# Reshaping a nanobody against a cyclophilin TM1367-like domain

The starting design was a 114-residue nanobody directed at a cyclophilin TM1367-like domain-containing protein from the TACK group. All structures and binding effects here came from computation, not from experiment.

Target sequence: MPYRVELEFSGGVRAVCVLGDVDELEKLVEKSPFKSEANRWGEEIYFELPVKLGLKGERTLMEVGEVAYWPEGNSLCLFFGPTPMSKGDKPVAYSDVKPLGRVVEGLEKLGKVKDGEEITIRVMKT

Starting nanobody: QVQLQESGGGLVQAGGSLRLSCAASGSISSIAAMGWYRQAPGKQREFVAISKRKDLFYAGSVKGRFTISRDNAKNTVYLQMNSLEPEDTAVYYCNVDQDGKQYWGQGTQVTVSA

Modelled complex:
Amino acid sequence: MPYRVELEFSGGVRAVCVLGDVDELEKLVEKSPFKSEANRWGEEIYFELPVKLGLKGERTLMEVGEVAYWPEGNSLCLFFGPTPMSKGDKPVAYSDVKPLGRVVEGLEKLGKVKDGEEITIRVMKT
Amino acid sequence: QVQLQESGGGLVQAGGSLRLSCAASGSISSIAAMGWYRQAPGKQREFVAISKRKDLFYAGSVKGRFTISRDNAKNTVYLQMNSLEPEDTAVYYCNVDQDGKQYWGQGTQVTVSA
């Protein structure tokens, strides 16, 4: 997979995501490293990006461990369990998101992330 | 410990309006999520509206008709419900989500007659 995202949360959690070959992600490489703030929404973490990607949302039903772009909030979203929209165990996004990839390290620790934690984000093409 | 007290429910005709209030007592962060869920007979509880920092979230069925607002100084969240429909009939529950810990009110009945 052609993009790697490393996340360091101020409370000590680290996570790594691998994203697909989506040309618009180069915009994040150009801004890397950058900082943002964690937002919890049930068992989802989202954070605002420093640039709009211009990608359209496709679906709301997600799998645990998926990473997606949320156009409405200009955010990257990490889904690790049910959200307020969920009817069962699968994550459901608030509105259509563009699936981009998956969390490959740290998924089991995301539940420890608190609202307002600073995130340092590093994005690189691999 | 957080305690939630709802008010404002009642019986209203279709097309009418109601305003729900929920006062929270105890220690609540200004960045905690506060909002409303509802449960109609025979259905699962569903989210209605959530206020979280600068973000406001609405269920699709209420968007444009309901407005959530929040007074952090009073630890109070409001739900203005306009253009009510019989399908909005439910028990409405106040909710606070603080770092994944959930607090619930006892609920207030809203009944919308045709």

Numbering runs sequentially along each chain, without an antibody scheme. In CDR2, K52 lay against target N39, hydrogen-bonded to the backbone of target R40 and formed a salt bridge with target D115. Beside it, R53 paired with target E37 and bonded to the backbone of target A38. F57 rested on target W70 and Y94, and the backbone of Y58 bonded to that same tyrosine.

Framework F47 covered target M85 and Y94, while I31 in CDR1 leaned on target D115. In CDR3, D99 touched target K114 and bonded to the backbone of target D115, close to its negative charge. Each round altered the baseline, the best design up to that point.

## Round 1: K52R and F57M

Together, K52R and F57M were predicted to be deleterious. The arginine kept the bond to the target R40 backbone and reached target Y46, but gave up target N39 and D115. The salt bridge to D115 passed to binder R53. M57 covered target W70 and Y94 as phenylalanine had, perhaps less snugly without a flat ring. Either change could have been responsible, and neither was kept.

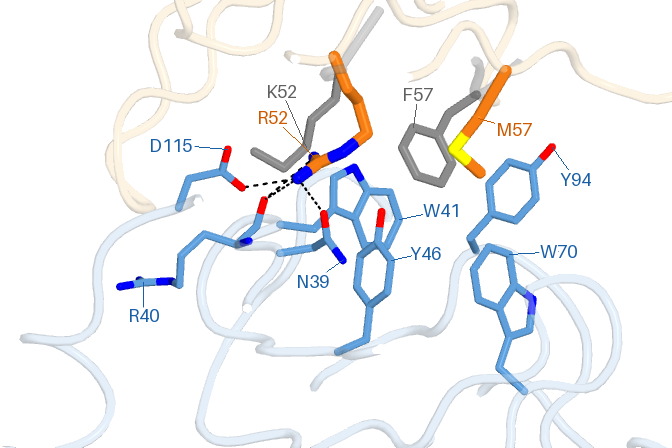
K52R and F57M near target R40, Y46, W70 and Y94, with old side chains in gray, new ones in orange and target residues in blue. These views use one predicted model apiece and draw its polar contacts as dashes; some don't hold up in repeat predictions, and the text doesn't count them.

## Round 2: I50M and D99T

I50M with D99T was predicted to be neutral. Like isoleucine, M50 only grazed target W41, though it now brushed target P84 too. T99 removed the like-charge pairing with target D115 but also lost the bond to its backbone and most of the contact with target K114. These effects may have canceled, and the baseline stayed.

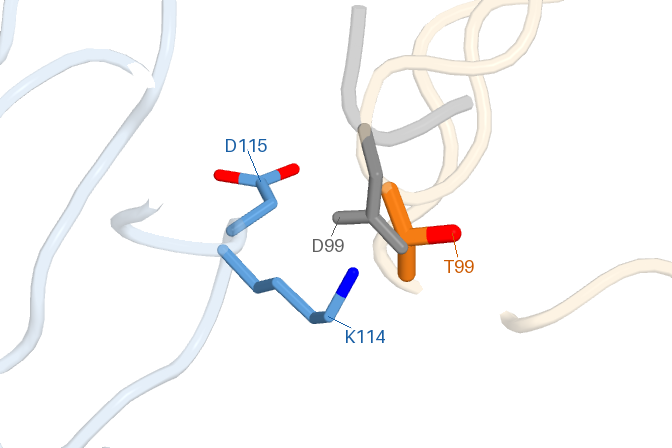
D99T beside target K114 and D115.

## Round 3: I31S and K52Y

I31S and K52Y were predicted to destabilize the complex severely. No reliable binding arrangement emerged, so the new contacts could not be read. Serine removed most of the side chain that had rested on target D115, and tyrosine removed the charge that had paired with it. Both were dropped.

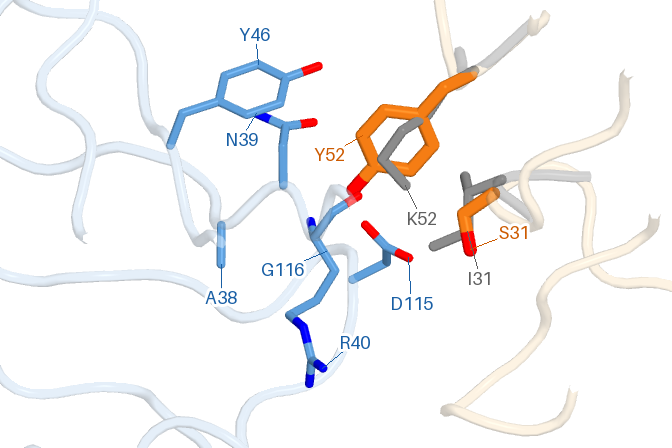
K52Y and I31S overlaid on the earlier pose, near target N39, R40 and D115.

## Round 4: K52Y

K52Y alone was computed to be highly unfavorable. Again the nanobody found no convincing placement, so this change was enough to do the damage without I31S. A rigid ring may not fit where the slender lysine had threaded between target N39, R40 and D115.

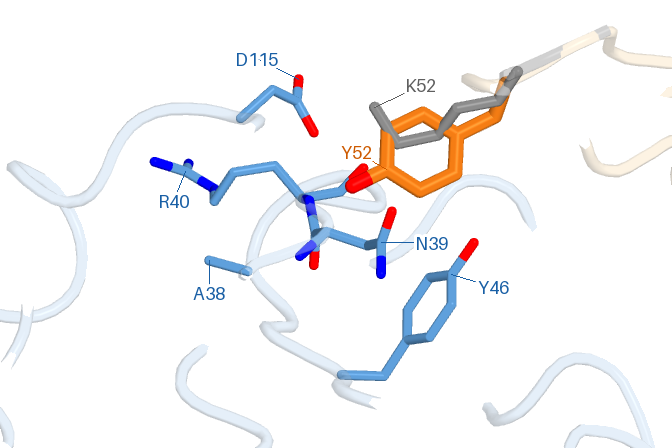
K52Y overlaid on the earlier pose, among target N39, R40, Y46 and D115.

## Round 5: F57L and D99F

The variant carrying F57L and D99F was expected to be a much weaker binder. Its position on the target was too uncertain to interpret. Leucine took away the ring facing target W70 and Y94, while phenylalanine put a large hydrophobe where aspartate had met target K114 and D115. The effects could not be separated, and the starting design remained the baseline.

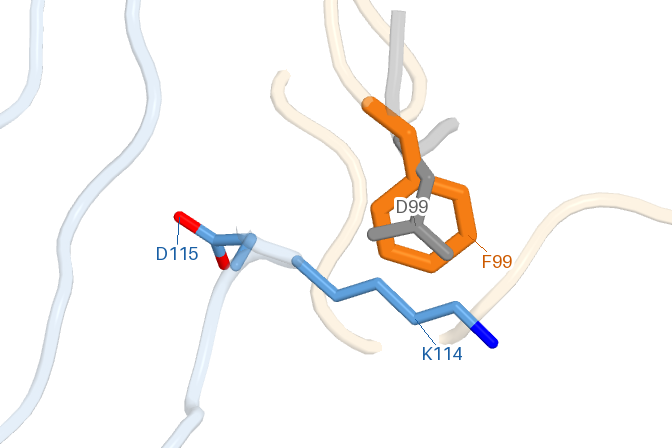
D99F next to target K114 and D115.

## Round 6: D55E

D55E was computed to be neither favorable nor unfavorable. Neither acid made a persistent contact with the target, so the extra methylene apparently had little to act on. The change was not retained.

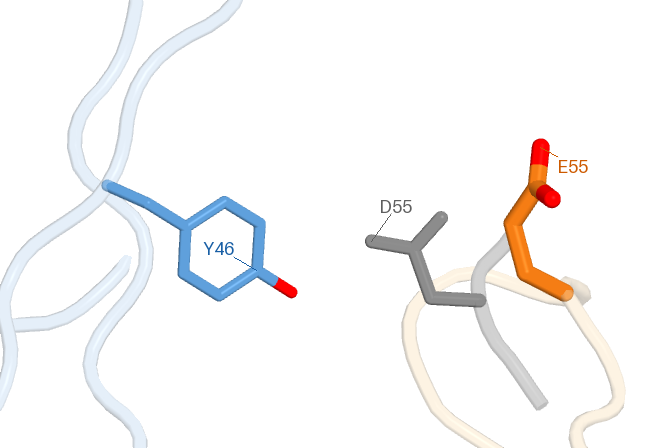
D55E near target Y46.

## Round 7: K52Y and F57Y

Combining K52Y with F57Y was predicted to be strongly deleterious. As with the earlier Y52 variants, no dependable model of the complex resulted. Since K52Y had done this by itself, the round said little about adding a hydroxyl to the ring facing target W70 and Y94.

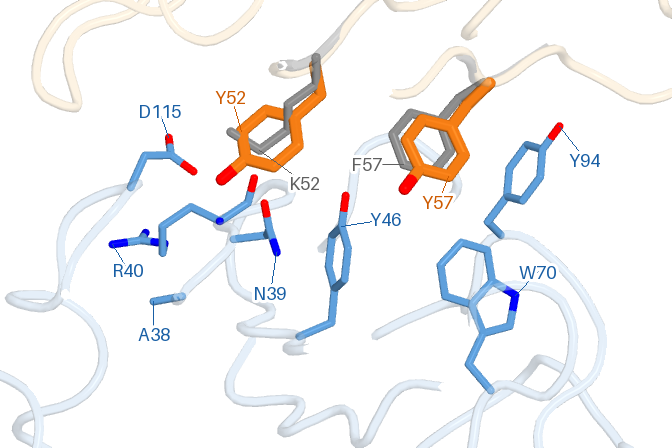
K52Y and F57Y overlaid on the earlier pose, near target N39, R40, W70, Y94 and D115.

## Round 8: I31Y and D99H

I31Y and D99H together were expected neither to help nor to hurt. Y31 hydrogen-bonded to target E37 and lay across target D115 and G116. H99 stayed against target K114, losing both the charge conflict with target D115 and the bond to its backbone. Binder R53 also let go of the target A38 backbone, so the new contacts may simply have replaced old ones. The baseline was unchanged.

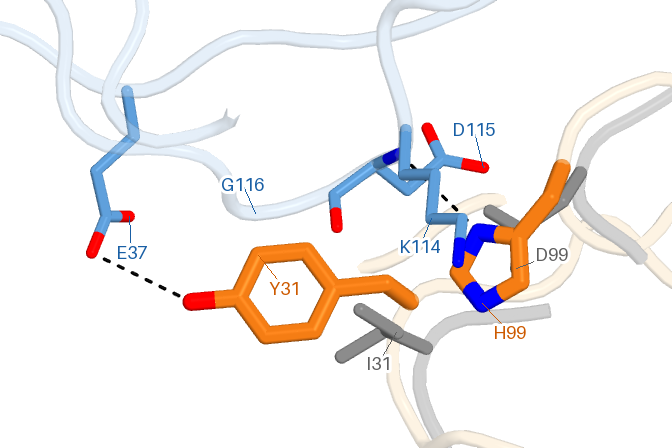
D99H and I31Y around target E37, K114, D115 and G116.

## Round 9: L56M and G100N

L56M with G100N was predicted to stabilize the complex. Glycine had made no lasting contact, whereas N100 hydrogen-bonded to target R40 and the backbones of target G111 and V113, and lay against target K114. An amide can both donate and accept hydrogen bonds, which suits an arginine beside exposed backbone.

M56 only skimmed target Y94, making N100 the likelier contributor, although this round did not isolate it. Elsewhere, binder E46 paired with target K87, binder F47 left target Y94, and binder D99 lost its bond and charge conflict with target D115. Both changes entered the baseline.

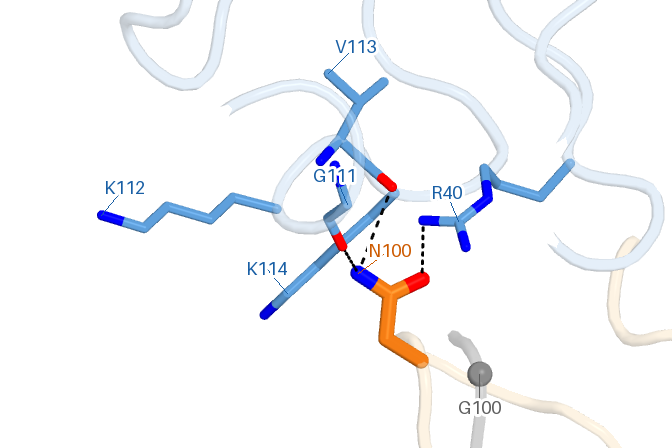
G100N beside target R40, G111, V113 and K114.

## Round 10: K52T

K52T was predicted to be beneficial. Threonine surrendered the lysine's hydrogen bond and salt bridge and only lightly touched target R40 and W41. However, binder R53 now formed the bridge to target D115 and settled against target D115 and G116, while binder N100 lost its bond to target V113.

A small side chain probably eased crowding here, which would also fit the trouble with tyrosine. R53 had reached D115 in round 1 too, so that bridge alone was an incomplete explanation. K52T was carried forward.

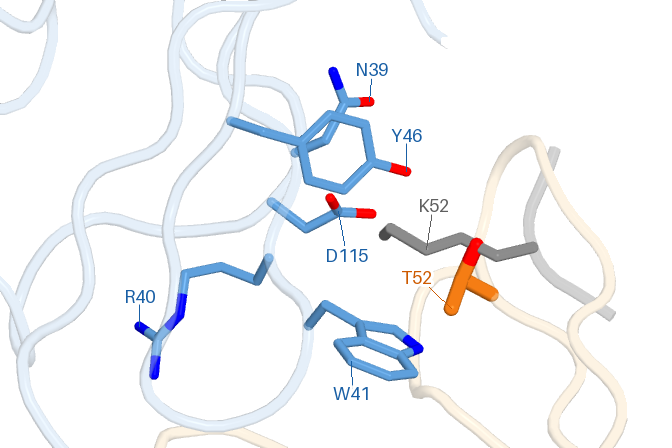
K52T among target N39, R40, W41, Y46 and D115.

## Round 11: F57Y and N100S

F57Y paired with N100S was expected to hurt considerably. Y57 kept the ring contacts with target W41 and Y94 and added a hydrogen bond to target Y46. S100 still bonded to target R40 and the target G111 backbone, though it no longer nestled against that glycine. Such modest differences did not explain so large a predicted loss. Both changes were discarded.

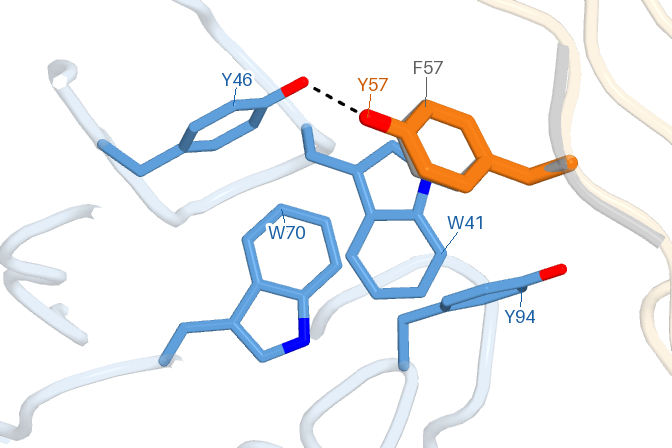
F57Y among target W41, Y46, W70 and Y94.

## Round 12: R53N

R53N was predicted to destabilize the complex greatly, and the variant could not be placed with confidence. The arginine had bridged target E37 and D115 while bonding to target N39 and the target A38 backbone. Asparagine has neither the reach nor the charge to span those acids, which probably explained the loss. R53 stayed.

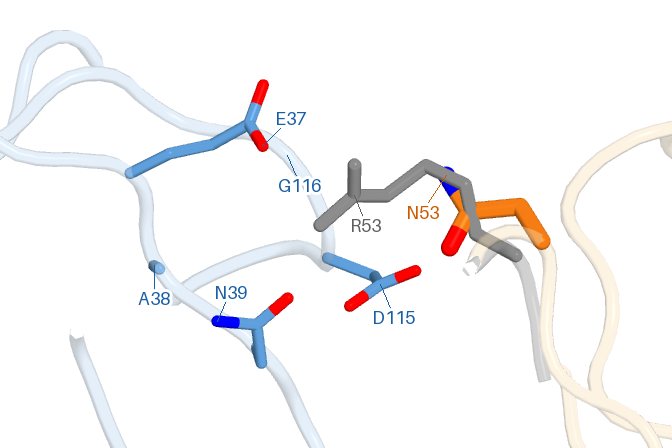
R53N overlaid on the earlier pose, near target E37, A38, N39, D115 and G116.

## Round 13: N100A

N100A was computed to be unfavorable. Alanine lost the bonds to target R40 and the target G111 backbone and made no stable contact in their place. This single change supported the idea that the amide had contributed in round 9, and N100 was retained.

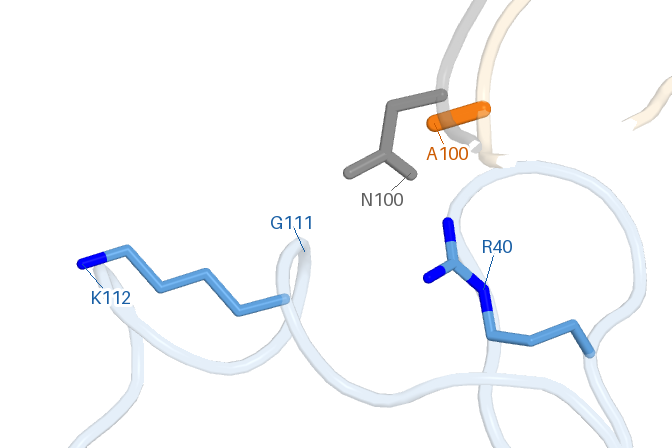
N100A near target R40, G111 and K112.

## Round 14: I50N

The I50N variant was expected to be a stronger binder. Isoleucine had only brushed target W41 and P84, but asparagine hydrogen-bonded to W41. Tryptophan offers a ring NH as well as a hydrophobic face, and a polar partner seemed to suit it better from this position. Binder A32 also met target D115 and binder F57 regained target W70, although binder K63 lost a bond to target Y94. I50N joined the baseline.

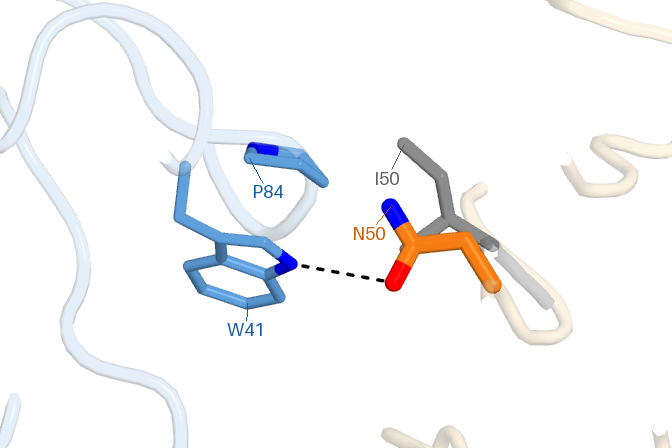
I50N beside target W41 and P84.

## Round 15: Y58K

Y58K was predicted to be severely deleterious. The nanobody shifted, and the backbone bond from position 58 to target Y94 disappeared. Binder A32, F47 and D55 also lost contacts with target D115, M85 and Y46, respectively. Lysine has the same backbone groups, so the tyrosine ring may have helped indirectly by holding this segment in place. The baseline kept Y58.

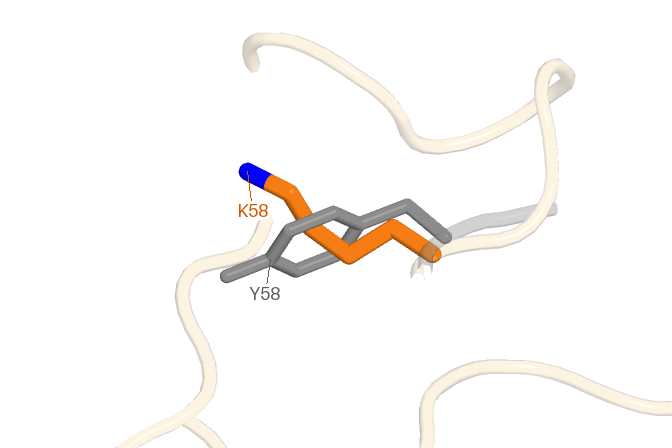
Y58K with the old binder overlaid on the new pose, where no target residue is close enough to show.

## Round 16: T52D and R53K

T52D and R53K together were computed to be very unfavorable. The nanobody adopted a different orientation in which neither residue held onto the target. Aspartate brought negative charge toward target D115, and lysine lacked the broad guanidinium group that had linked target E37 and D115. Either could have upset the site, and neither was kept.

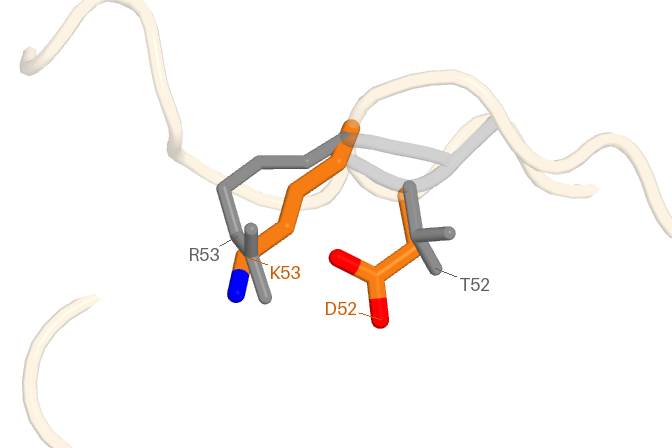
R53K and T52D with the old binder overlaid on the new pose, with no target residue near enough to draw.

## Round 17: F57W and N100T

F57W with N100T was expected to give a far weaker binder. The binding mode changed, leaving both residues without consistent target contacts. Tryptophan may have been too large for the space among target W41, Y46, W70 and Y94, or threonine a poor substitute for the amide at target R40 and G111. The baseline stood.

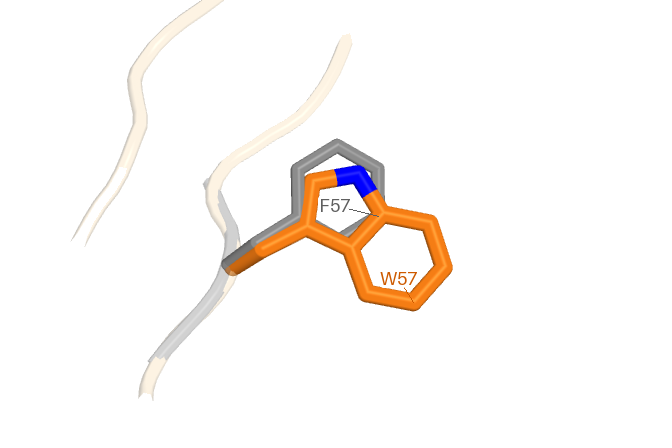
F57W with the old binder overlaid on the new pose, without any target residue in drawing range.

## Round 18: S30N and D55Y

S30N and D55Y were predicted to be beneficial as a pair. Serine had scarcely reached target D115, whereas N30 bonded to its backbone. In this baseline D55 had hydrogen-bonded to target Y46, and Y55 traded that bond for packing against target Y46 and W70, a natural setting for another ring. Either change or both could have supplied the gain, and both were kept.

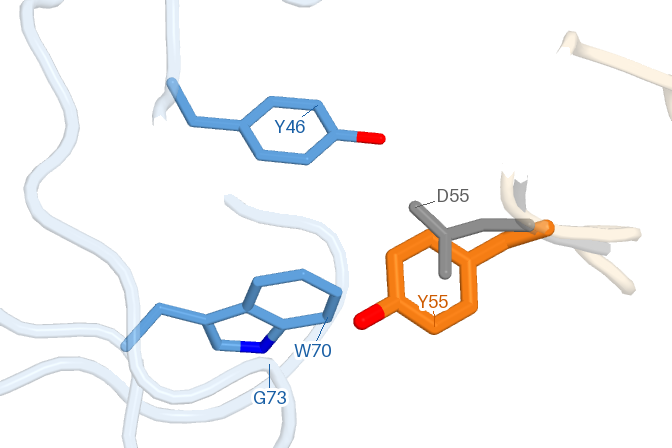
D55Y beside target Y46, W70 and G73.

## What this target wants from a binder

The best design overall came from round 18 and carried S30N, I50N, K52T, D55Y, L56M and G100N. It had a confidently modeled interface and was expected to be a much stronger binder than the start.

Final nanobody: QVQLQESGGGLVQAGGSLRLSCAASGSISNIAAMGWYRQAPGKQREFVANSTRKYMFYAGSVKGRFTISRDNAKNTVYLQMNSLEPEDTAVYYCNVDQDNKQYWGQGTQVTVSA

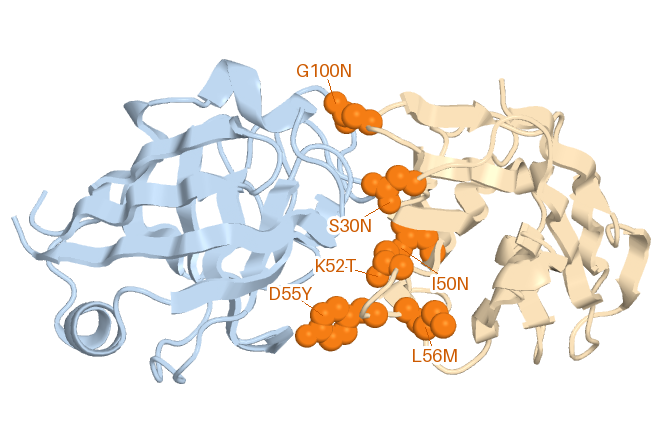
The final complex, with the target in pale blue, the binder in pale orange and side chains that differ from the start as orange spheres.

The predictions favored an arginine at binder position 53, spanning target E37 and D115, beside a small, uncharged residue at 52. They also favored short amides with hydrogen-bond partners within reach: binder N50 at target W41, binder N100 at target R40 and G111 and, less certainly, binder N30 at the target D115 backbone.

The target's aromatic patch appeared to suit rings. Binder F57 lay against target W41, W70 and Y94, and binder Y55 against target Y46 and W70, with binder Y58 bonding through its backbone to target Y94. Every replacement of F57 fared worse, but always alongside another change. The framework contributed too, with F47 on target W41, P84 and M85 and E46 paired with target K87, though neither was varied.

The predictions argued against tyrosine at binder position 52, asparagine at 53, lysine at 58 and alanine at 100. More broadly, they favored side chains that fit the available space and left the nanobody's seating intact over those that merely added contacts.